Scientist: The target is a CheY-like receiver domain from Algoriphagus: MAIKRILILDDDPISILISKKRLEAEGILNDEIAYESFTDPKEAISFFQNREEENYYDFLLLDINMPEIDGFQFLNRIEPLKPKNLKVFLLSSSISPNHIEIATQYSLIKHQFTKPLDENNLRIFKTHFNME

The starting nanobody, numbered sequentially, is: QVQLVESGGGLVQPGGSLRLSCAASGFTSSPYWMGWYRQAPGKQRELVARFESDGYTNYADSVKGRFTISGDNAKNTVYLQMNSLKPEDTAVYYCNAVGRSPSDPGDLTSYWGQGTQVTVSS

Backbone model:
Amino acid sequence: MAIKRILILDDDPISILISKKRLEAEGILNDEIAYESFTDPKEAISFFQNREEENYYDFLLLDINMPEIDGFQFLNRIEPLKPKNLKVFLLSSSISPNHIEIATQYSLIKHQFTKPLDENNLRIFKTHFNME
Amino acid sequence: QVQLVESGGGLVQPGGSLRLSCAASGFTSSPYWMGWYRQAPGKQRELVARFESDGYTNYADSVKGRFTISGDNAKNTVYLQMNSLKPEDTAVYYCNAVGRSPSDPGDLTSYWGQGTQVTVSS
């Protein structure tokens, strides 16, 4: 049976820590859940190129605003890999109509959240997380 | 202020070729990517090809090997060379660009052209 894994890609280590702590406080991230984080989108791309898809259900929290390669450009790199067992959740400082419109171009994206993760966003995340 | 101007559509026989062009104006910095989507009657709009500012390209499976996207970042222009055209390629082809808004450079914005008709029929 595949193991659930939470992934965070965000160029800001403080944002990563805040998100991790909120997932832990809600019991979503615990000792039975695998976890990885990345501050560099190039390292994350390499990770997805080599991941063992059959062993994991991956839930990626993806920052939109990153230097050099933003979150949508990251998705442009991994979509051709036709990834299996992957759900993406965008995470941004604000929700704009432009980002919502762009996000409709990506079937991997399940929802867009604002930073920091609040109770409503965590409830929505749990719905997707518990389906696997 | 941002404008996308498409050209090159038309009527062509099966097996023929067309070259689409899209020029973007009004950006204060080059778009992060440009691309082509298409929409046939009664169908949803679908990605055809994407060209990123660093030269990375992506294609829909249905067009791989037949279509080639290329770009000129200095002119904010993208081209779609369409070879071996089939009746199922008949659609309105829309240029898309994603980049920083001139009025709000901190935000990414998606821009669309008016569309150009491609008809593949004998």

Colleague: All structures and binding effects here are computed predictions, not laboratory measurements.

Scientist: The binder's CDR2 residue Tyr56 packs against the target's Arg77. Is Y56N predicted to hurt or help binding?

Colleague: To hurt it, with no reliable pose emerging. Asparagine probably cannot replace the broad ring lying against the arginine.

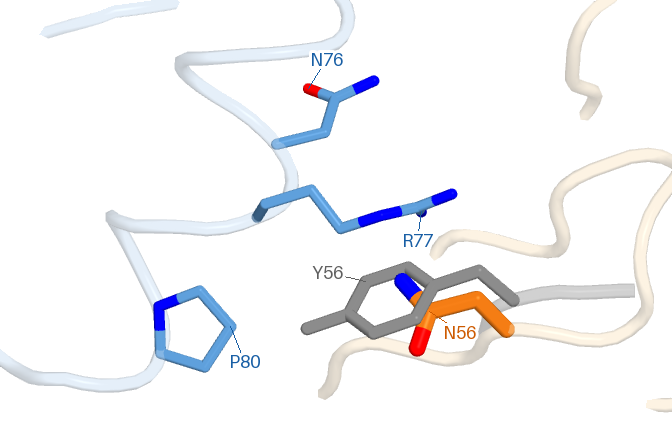
Y56N near target Asn76, Arg77 and Pro80, with the old side chain gray, the new orange and target residues blue. Only one of the repeated predictions is pictured each time, with dashes for its possible hydrogen bonds; the text follows the consensus of the predictions, so the two can differ.

Scientist: In CDR3, Asp107 hydrogen-bonds to the target's Ser96, Asn98 and His99, while Thr109 bonds to and rests on that same Asn98. What affinity change is expected from D107E with T109V?

Colleague: None to speak of, so the parent sequence stays. Both new residues touch the target's Asn98, but only Glu107 bonds to it. The lost hydrogen bonds seem dispensable, or offset by packing.

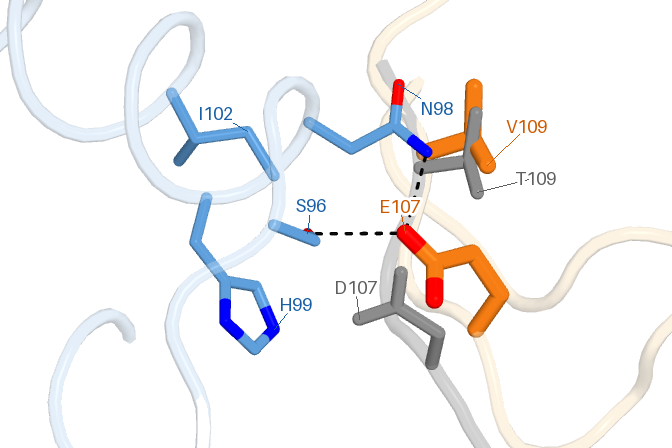
D107E and T109V near target Ser96, Asn98, His99 and Ile102.

Scientist: Besides Tyr56 on the target's Arg77, the binder has Ser110 bonding to Glu101 and touching Ile102. Does Y56E with S110L make a stronger partner?

Colleague: No, a far weaker one in the prediction, without a dependable pose. Losing the ring or the serine's hydroxyl could each contribute.

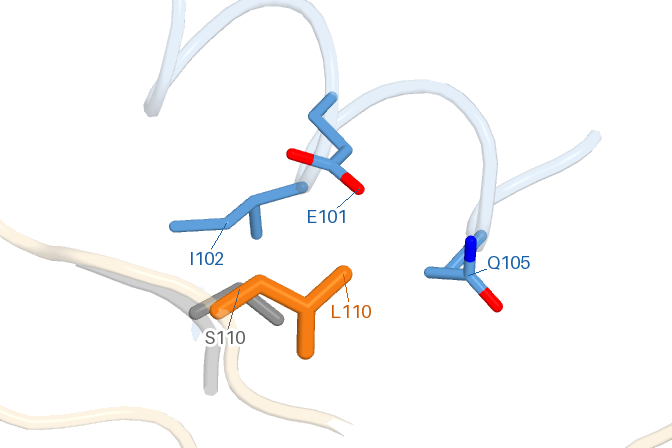
S110L near target Glu101, Ile102 and Gln105.

Scientist: The binder's Leu108 contacts the target's Phe72. Is L108Y, together with S110N beside the target's Glu101, predicted to strengthen or weaken binding?

Colleague: To strengthen it, and this becomes the parent sequence. Tyr108 packs against the target's Ile64, Asp70, Phe72, His99 and Ile102, bonding to Asp70 and, through its backbone, Asn98. Asn110 keeps the serine's contacts. The larger ring plausibly fills a partly hydrophobic hollow, though this step cannot separate the substitutions.

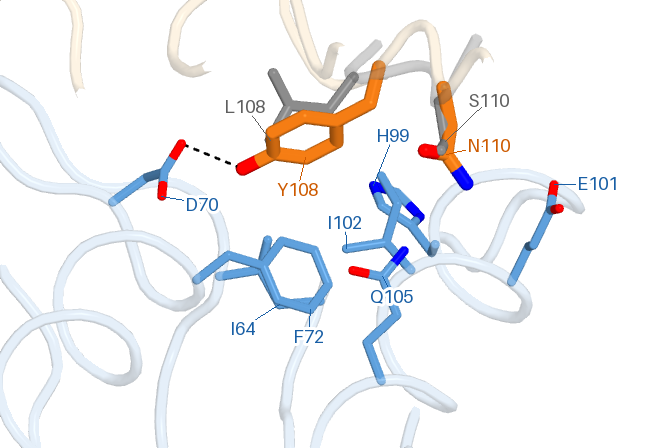
L108Y and S110N near target Ile64, Asp70, Phe72, His99, Glu101, Ile102 and Gln105.

Scientist: The binder's Asn96, at the base of CDR3, only grazes the target's Gln105. Should I expect N96W to leave binding intact?

Colleague: Expect a large change for the worse, with no convincing pose. So faint a contact hardly explains that; tryptophan may crowd the interface or distort the loop.

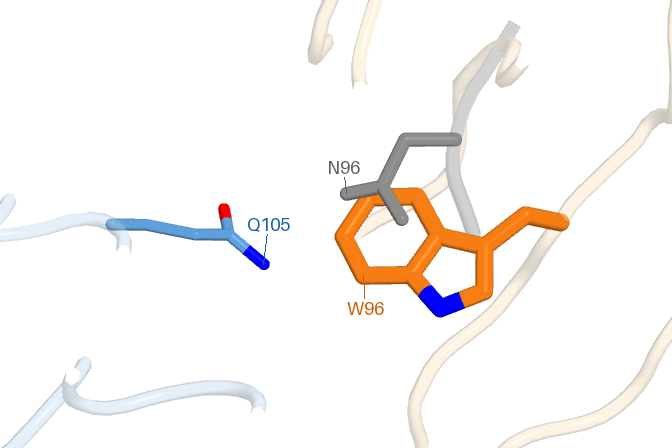
N96W near target Gln105.

Scientist: Tyr56 lies on the target's Arg77, and Tyr108 in the hollow around Phe72. Would Y56F with Y108L hurt or help?

Colleague: It hurts predicted binding. Phe56 keeps the target's Arg77 and adds Pro80, but Leu108 reaches only Phe72, and the binder's Asn110 loses its bond to Glu101. The emptier hollow is the likelier cause.

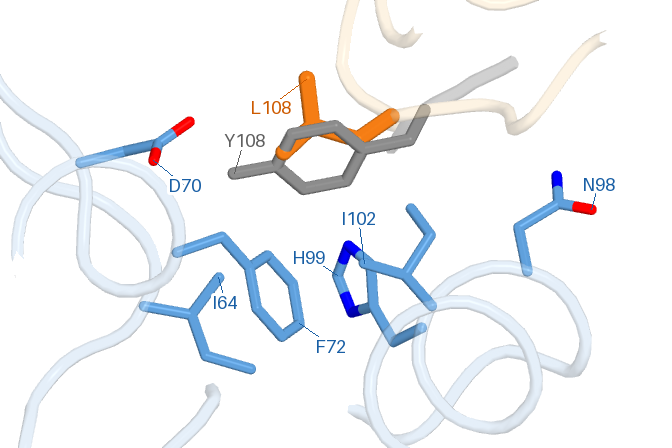
Y108L near target Ile64, Asp70, Phe72, Asn98, His99 and Ile102.

Scientist: Asp107 now bonds to the target's Ser96, and Tyr56 still covers Arg77. What is the expected affinity change for Y56E with D107H?

Colleague: A large decrease, with no trustworthy pose. Both variants containing Y56E fare badly, suggesting that an opposite charge cannot replace a ring on Arg77, but histidine's share is unknown.

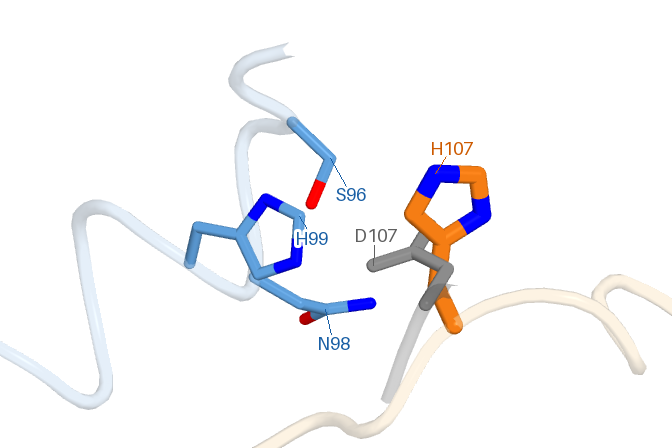
D107H, laid onto the parent's pose, near target Ser96, Asn98 and His99.

Scientist: The backbone of the binder's Gly106 bonds to the target's His99. Could you check whether G106S makes a stronger partner?

Colleague: Yes, a stronger one as modelled, and it carries forward. The backbone now also bonds to the target's Asn65. Serine, being less flexible than glycine, may steady the loop.

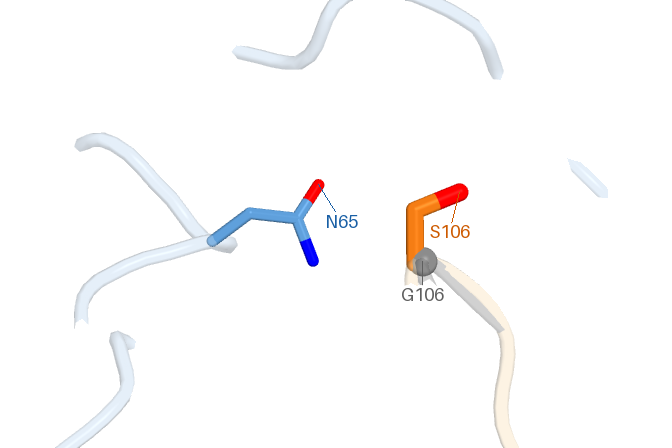
G106S near target Asn65.

Scientist: In CDR2, Arg50 bonds to the target's Asn76 and forms a salt bridge with Glu79, while Asp54 pairs with Arg77. Does R50K with D54W strengthen or weaken binding?

Colleague: It is predicted to weaken it. Lys50 keeps the arginine's contacts and adds a bond to the target's Tyr106. Trp54 packs on the target's Ile69 and Arg77 but forfeits the salt bridge, and the binder's Ser106 loses Asn65. The missing charge pair is a plausible, unproven cause.

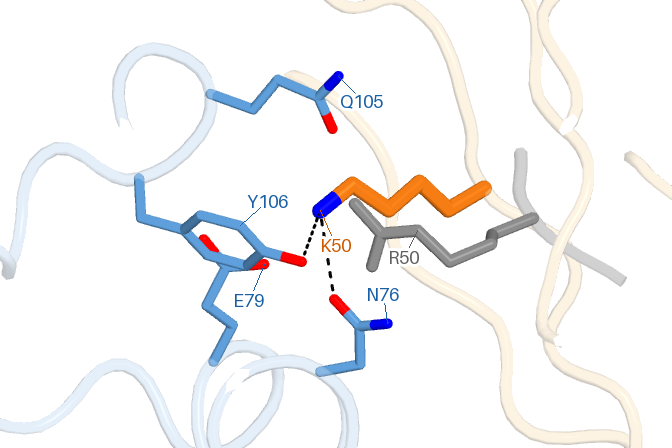
R50K near target Asn76, Glu79, Gln105 and Tyr106.

Scientist: Should I expect Y56F alone to change binding, given that tyrosine's contact with the target's Arg77?

Colleague: Expect it to stay intact; the parent sequence keeps tyrosine. Phe56 packs on the target's Arg77 and Pro80, so the ring apparently matters more than the hydroxyl. That also points to Y108L as the source of the earlier paired loss.

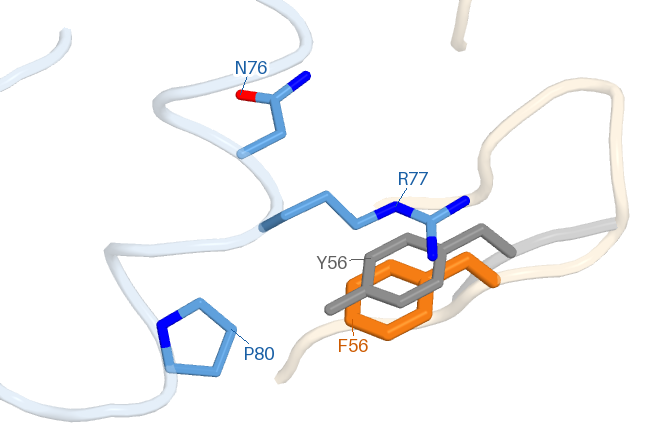
Y56F near target Asn76, Arg77 and Pro80.

Scientist: The binder's Asn58 brushes the target's Asn76, Glu79 and Pro80, and its Asn96 has no consistent contact. Does N58I with N96L hurt or help?

Colleague: It hurts badly in the prediction, leaving no reliable pose. Such sparse contacts don't explain it, though either asparagine might support the binder's local shape.

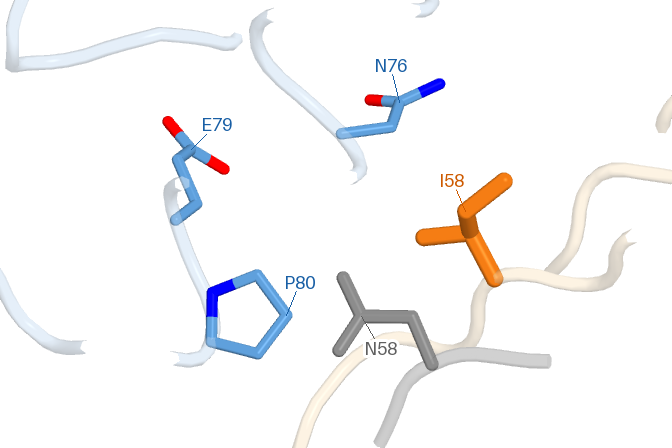
N58I near target Asn76, Glu79 and Pro80.

Scientist: The backbone of Ser106 bonds to the target's Asn65 and His99. What affinity change is expected from S106N plus N96D, at that largely untouched CDR3 base?

Colleague: A large decrease, again without a credible pose. Every replacement of the binder's Asn96 so far accompanies a steep drop, making it the suspect, although S106N isn't cleared.

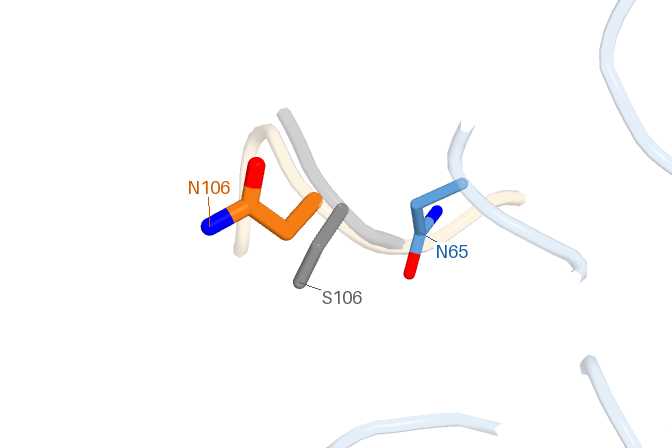
S106N, laid onto the parent's pose, near target Asn65.

Scientist: In CDR1, Trp33 packs against the target's Phe72 and Gln73. Does W33I give a stronger partner than the parent sequence?

Colleague: Yes, a stronger predicted partner, and the new parent sequence. Ile33 only skims the target's Gln73 and Asn76, but the binder's Tyr32 now bonds to Asp70 and packs on Asp70 and Gln73. Removing bulk may let CDR1 settle better, despite Ser106 losing its bond to the target's Asn65 and Tyr108 its packing on Asp70.

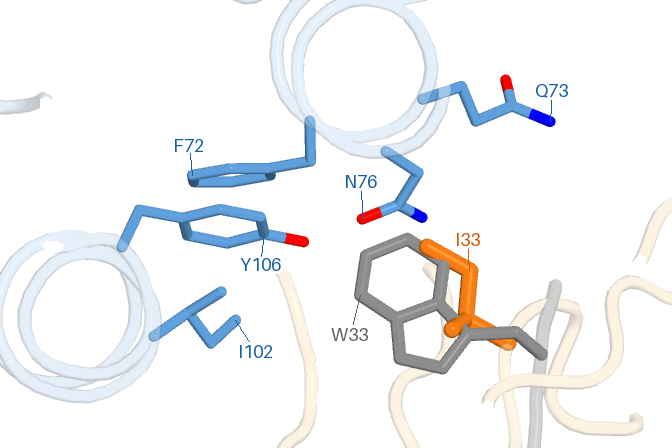
W33I near target Phe72, Gln73, Asn76, Ile102 and Tyr106.

Scientist: So Tyr32 engages the target's Asp70 and Gln73, while Tyr108 occupies the hollow, bonding to Asn65 and Asp70. Is Y32T with Y108L predicted to strengthen or weaken binding?

Colleague: To weaken it greatly. Thr32 keeps the hydrogen bond but loses the packing. Leu108 no longer reaches the target's Ile64 or Ile102, and the binder's Arg100 loses its salt bridge with Asp70. Both smaller side chains probably leave gaps.

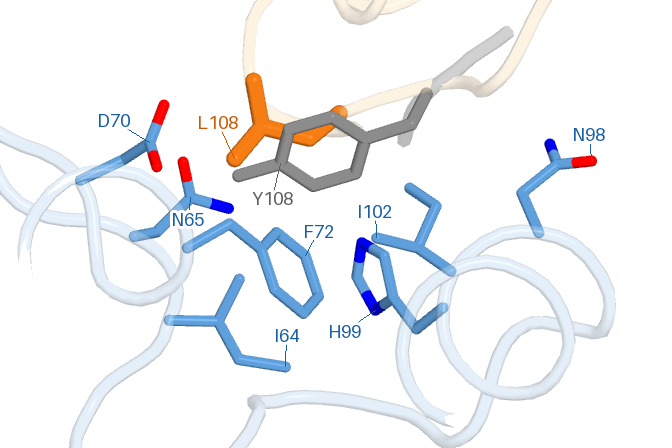
Y108L near target Ile64, Asn65, Asp70, Phe72, Asn98, His99 and Ile102.

Scientist: Tyr56 now rests on the target's Asn76 as well as Arg77. Should I expect Y56F to change binding here?

Colleague: No, predicted binding stays intact, and the parent sequence stands. Phenylalanine makes the same contacts, again suggesting that the ring does the work.

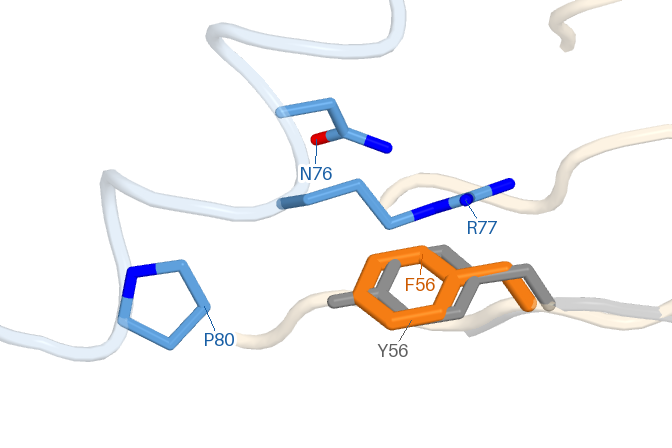
Y56F near target Asn76, Arg77 and Pro80.

Scientist: The binder's Val98 touches the target's Ile102, and the backbone of Ser106 bonds to His99. Would V98I with S106E hurt or help?

Colleague: It helps predicted binding, and both carry forward. Ile98 stays on the target's Ile102. Glu106 keeps the backbone bond, packs on the target's Asn65 and bonds to Ser93, while the binder's Asn110 gains a bond to Gln105. Longer polar reach and snugger hydrophobic packing could each contribute.

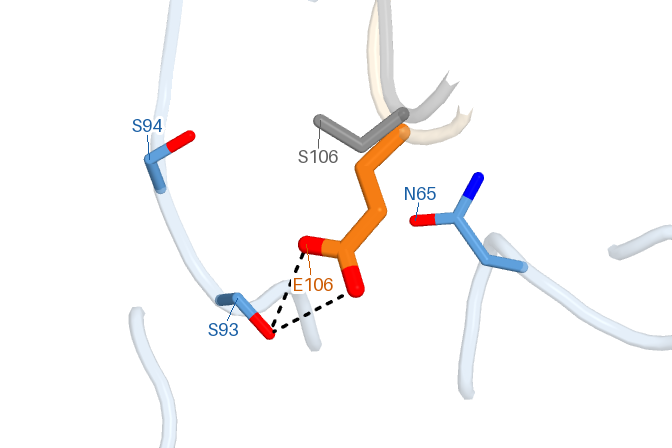
S106E near target Asn65, Ser93 and Ser94.

Scientist: The binder's Asn96 now bonds to the target's Gln105, with Ile98 against Ile102. What is the expected affinity change for N96D with I98V?

Colleague: A large decrease, and no dependable pose. Valine was compatible with earlier parents, so aspartate is the likelier cause, perhaps by putting charge where a neutral amide fits.

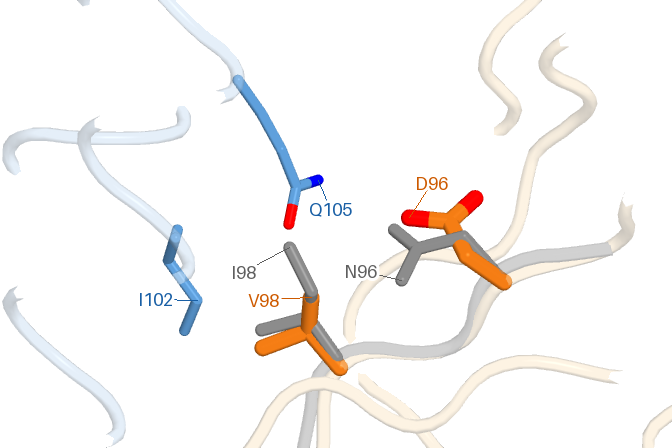
I98V and N96D, laid onto the parent's pose, near target Ile102 and Gln105.

Scientist: Tyr32 bonds to the target's Asp70 and packs there and on Gln73; Thr109 hardly meets the target's Asn98 and Ile102. Does Y32F with T109K make a stronger partner?

Colleague: No, a much weaker one as computed. Phe32 keeps the packing but cannot bond to Asp70, Lys109 only grazes the target's Asn98, and the binder's Arg100 loses a bond to Gln73. The missing hydroxyl may matter, but so may the added charge.

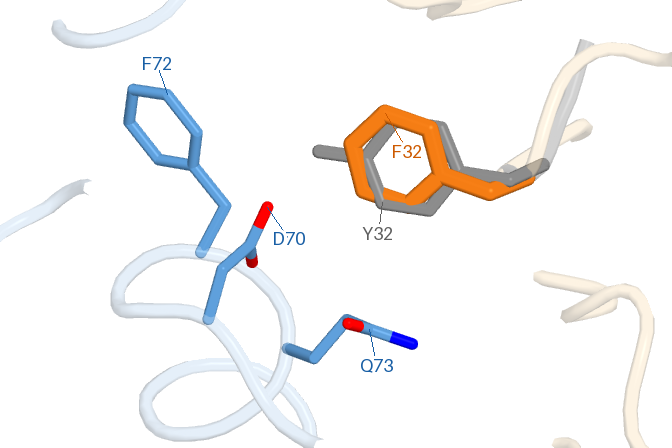
Y32F near target Asp70, Phe72 and Gln73.

Scientist: Which design comes out best overall?

Colleague: The one carrying W33I, V98I, G106E, L108Y and S110N, predicted to bind far better than the start: QVQLVESGGGLVQPGGSLRLSCAASGFTSSPYIMGWYRQAPGKQRELVARFESDGYTNYADSVKGRFTISGDNAKNTVYLQMNSLKPEDTAVYYCNAIGRSPSDPEDYTNYWGQGTQVTVSS

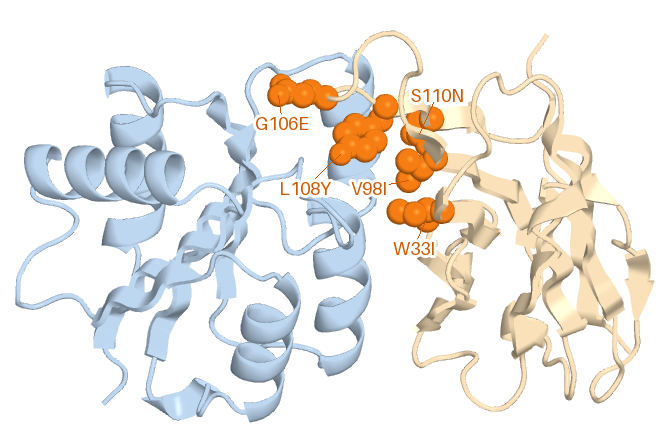
The final complex, target pale blue and binder pale orange, with side chains that differ from the start as orange spheres.

Scientist: What does this target want from a binder?

Colleague: In CDR3, the predictions favor Tyr108 filling the hollow formed by the target's Ile64, Phe72, His99 and Ile102. Around it, the best design places hydrophobic Ile98 on Ile102, Glu106 toward Ser93, and polar Asn110 toward Glu101 and Gln105, though these gains came in pairs.

In CDR2, they favor an aromatic ring at 56 against the target's Arg77. The best design also keeps complementary charges, with Glu52 and Asp54 facing Arg77 and Arg50 facing Glu79. In CDR1, they favor isoleucine over tryptophan at 33, beside a Tyr32 that both packs on and bonds to the target's Asp70.

They argue against shrinking Tyr108 to leucine, removing the ring at 56, or replacing the binder's Asn96, where bulky, hydrophobic and acidic residues all accompany large predicted losses despite its modest contact with the target.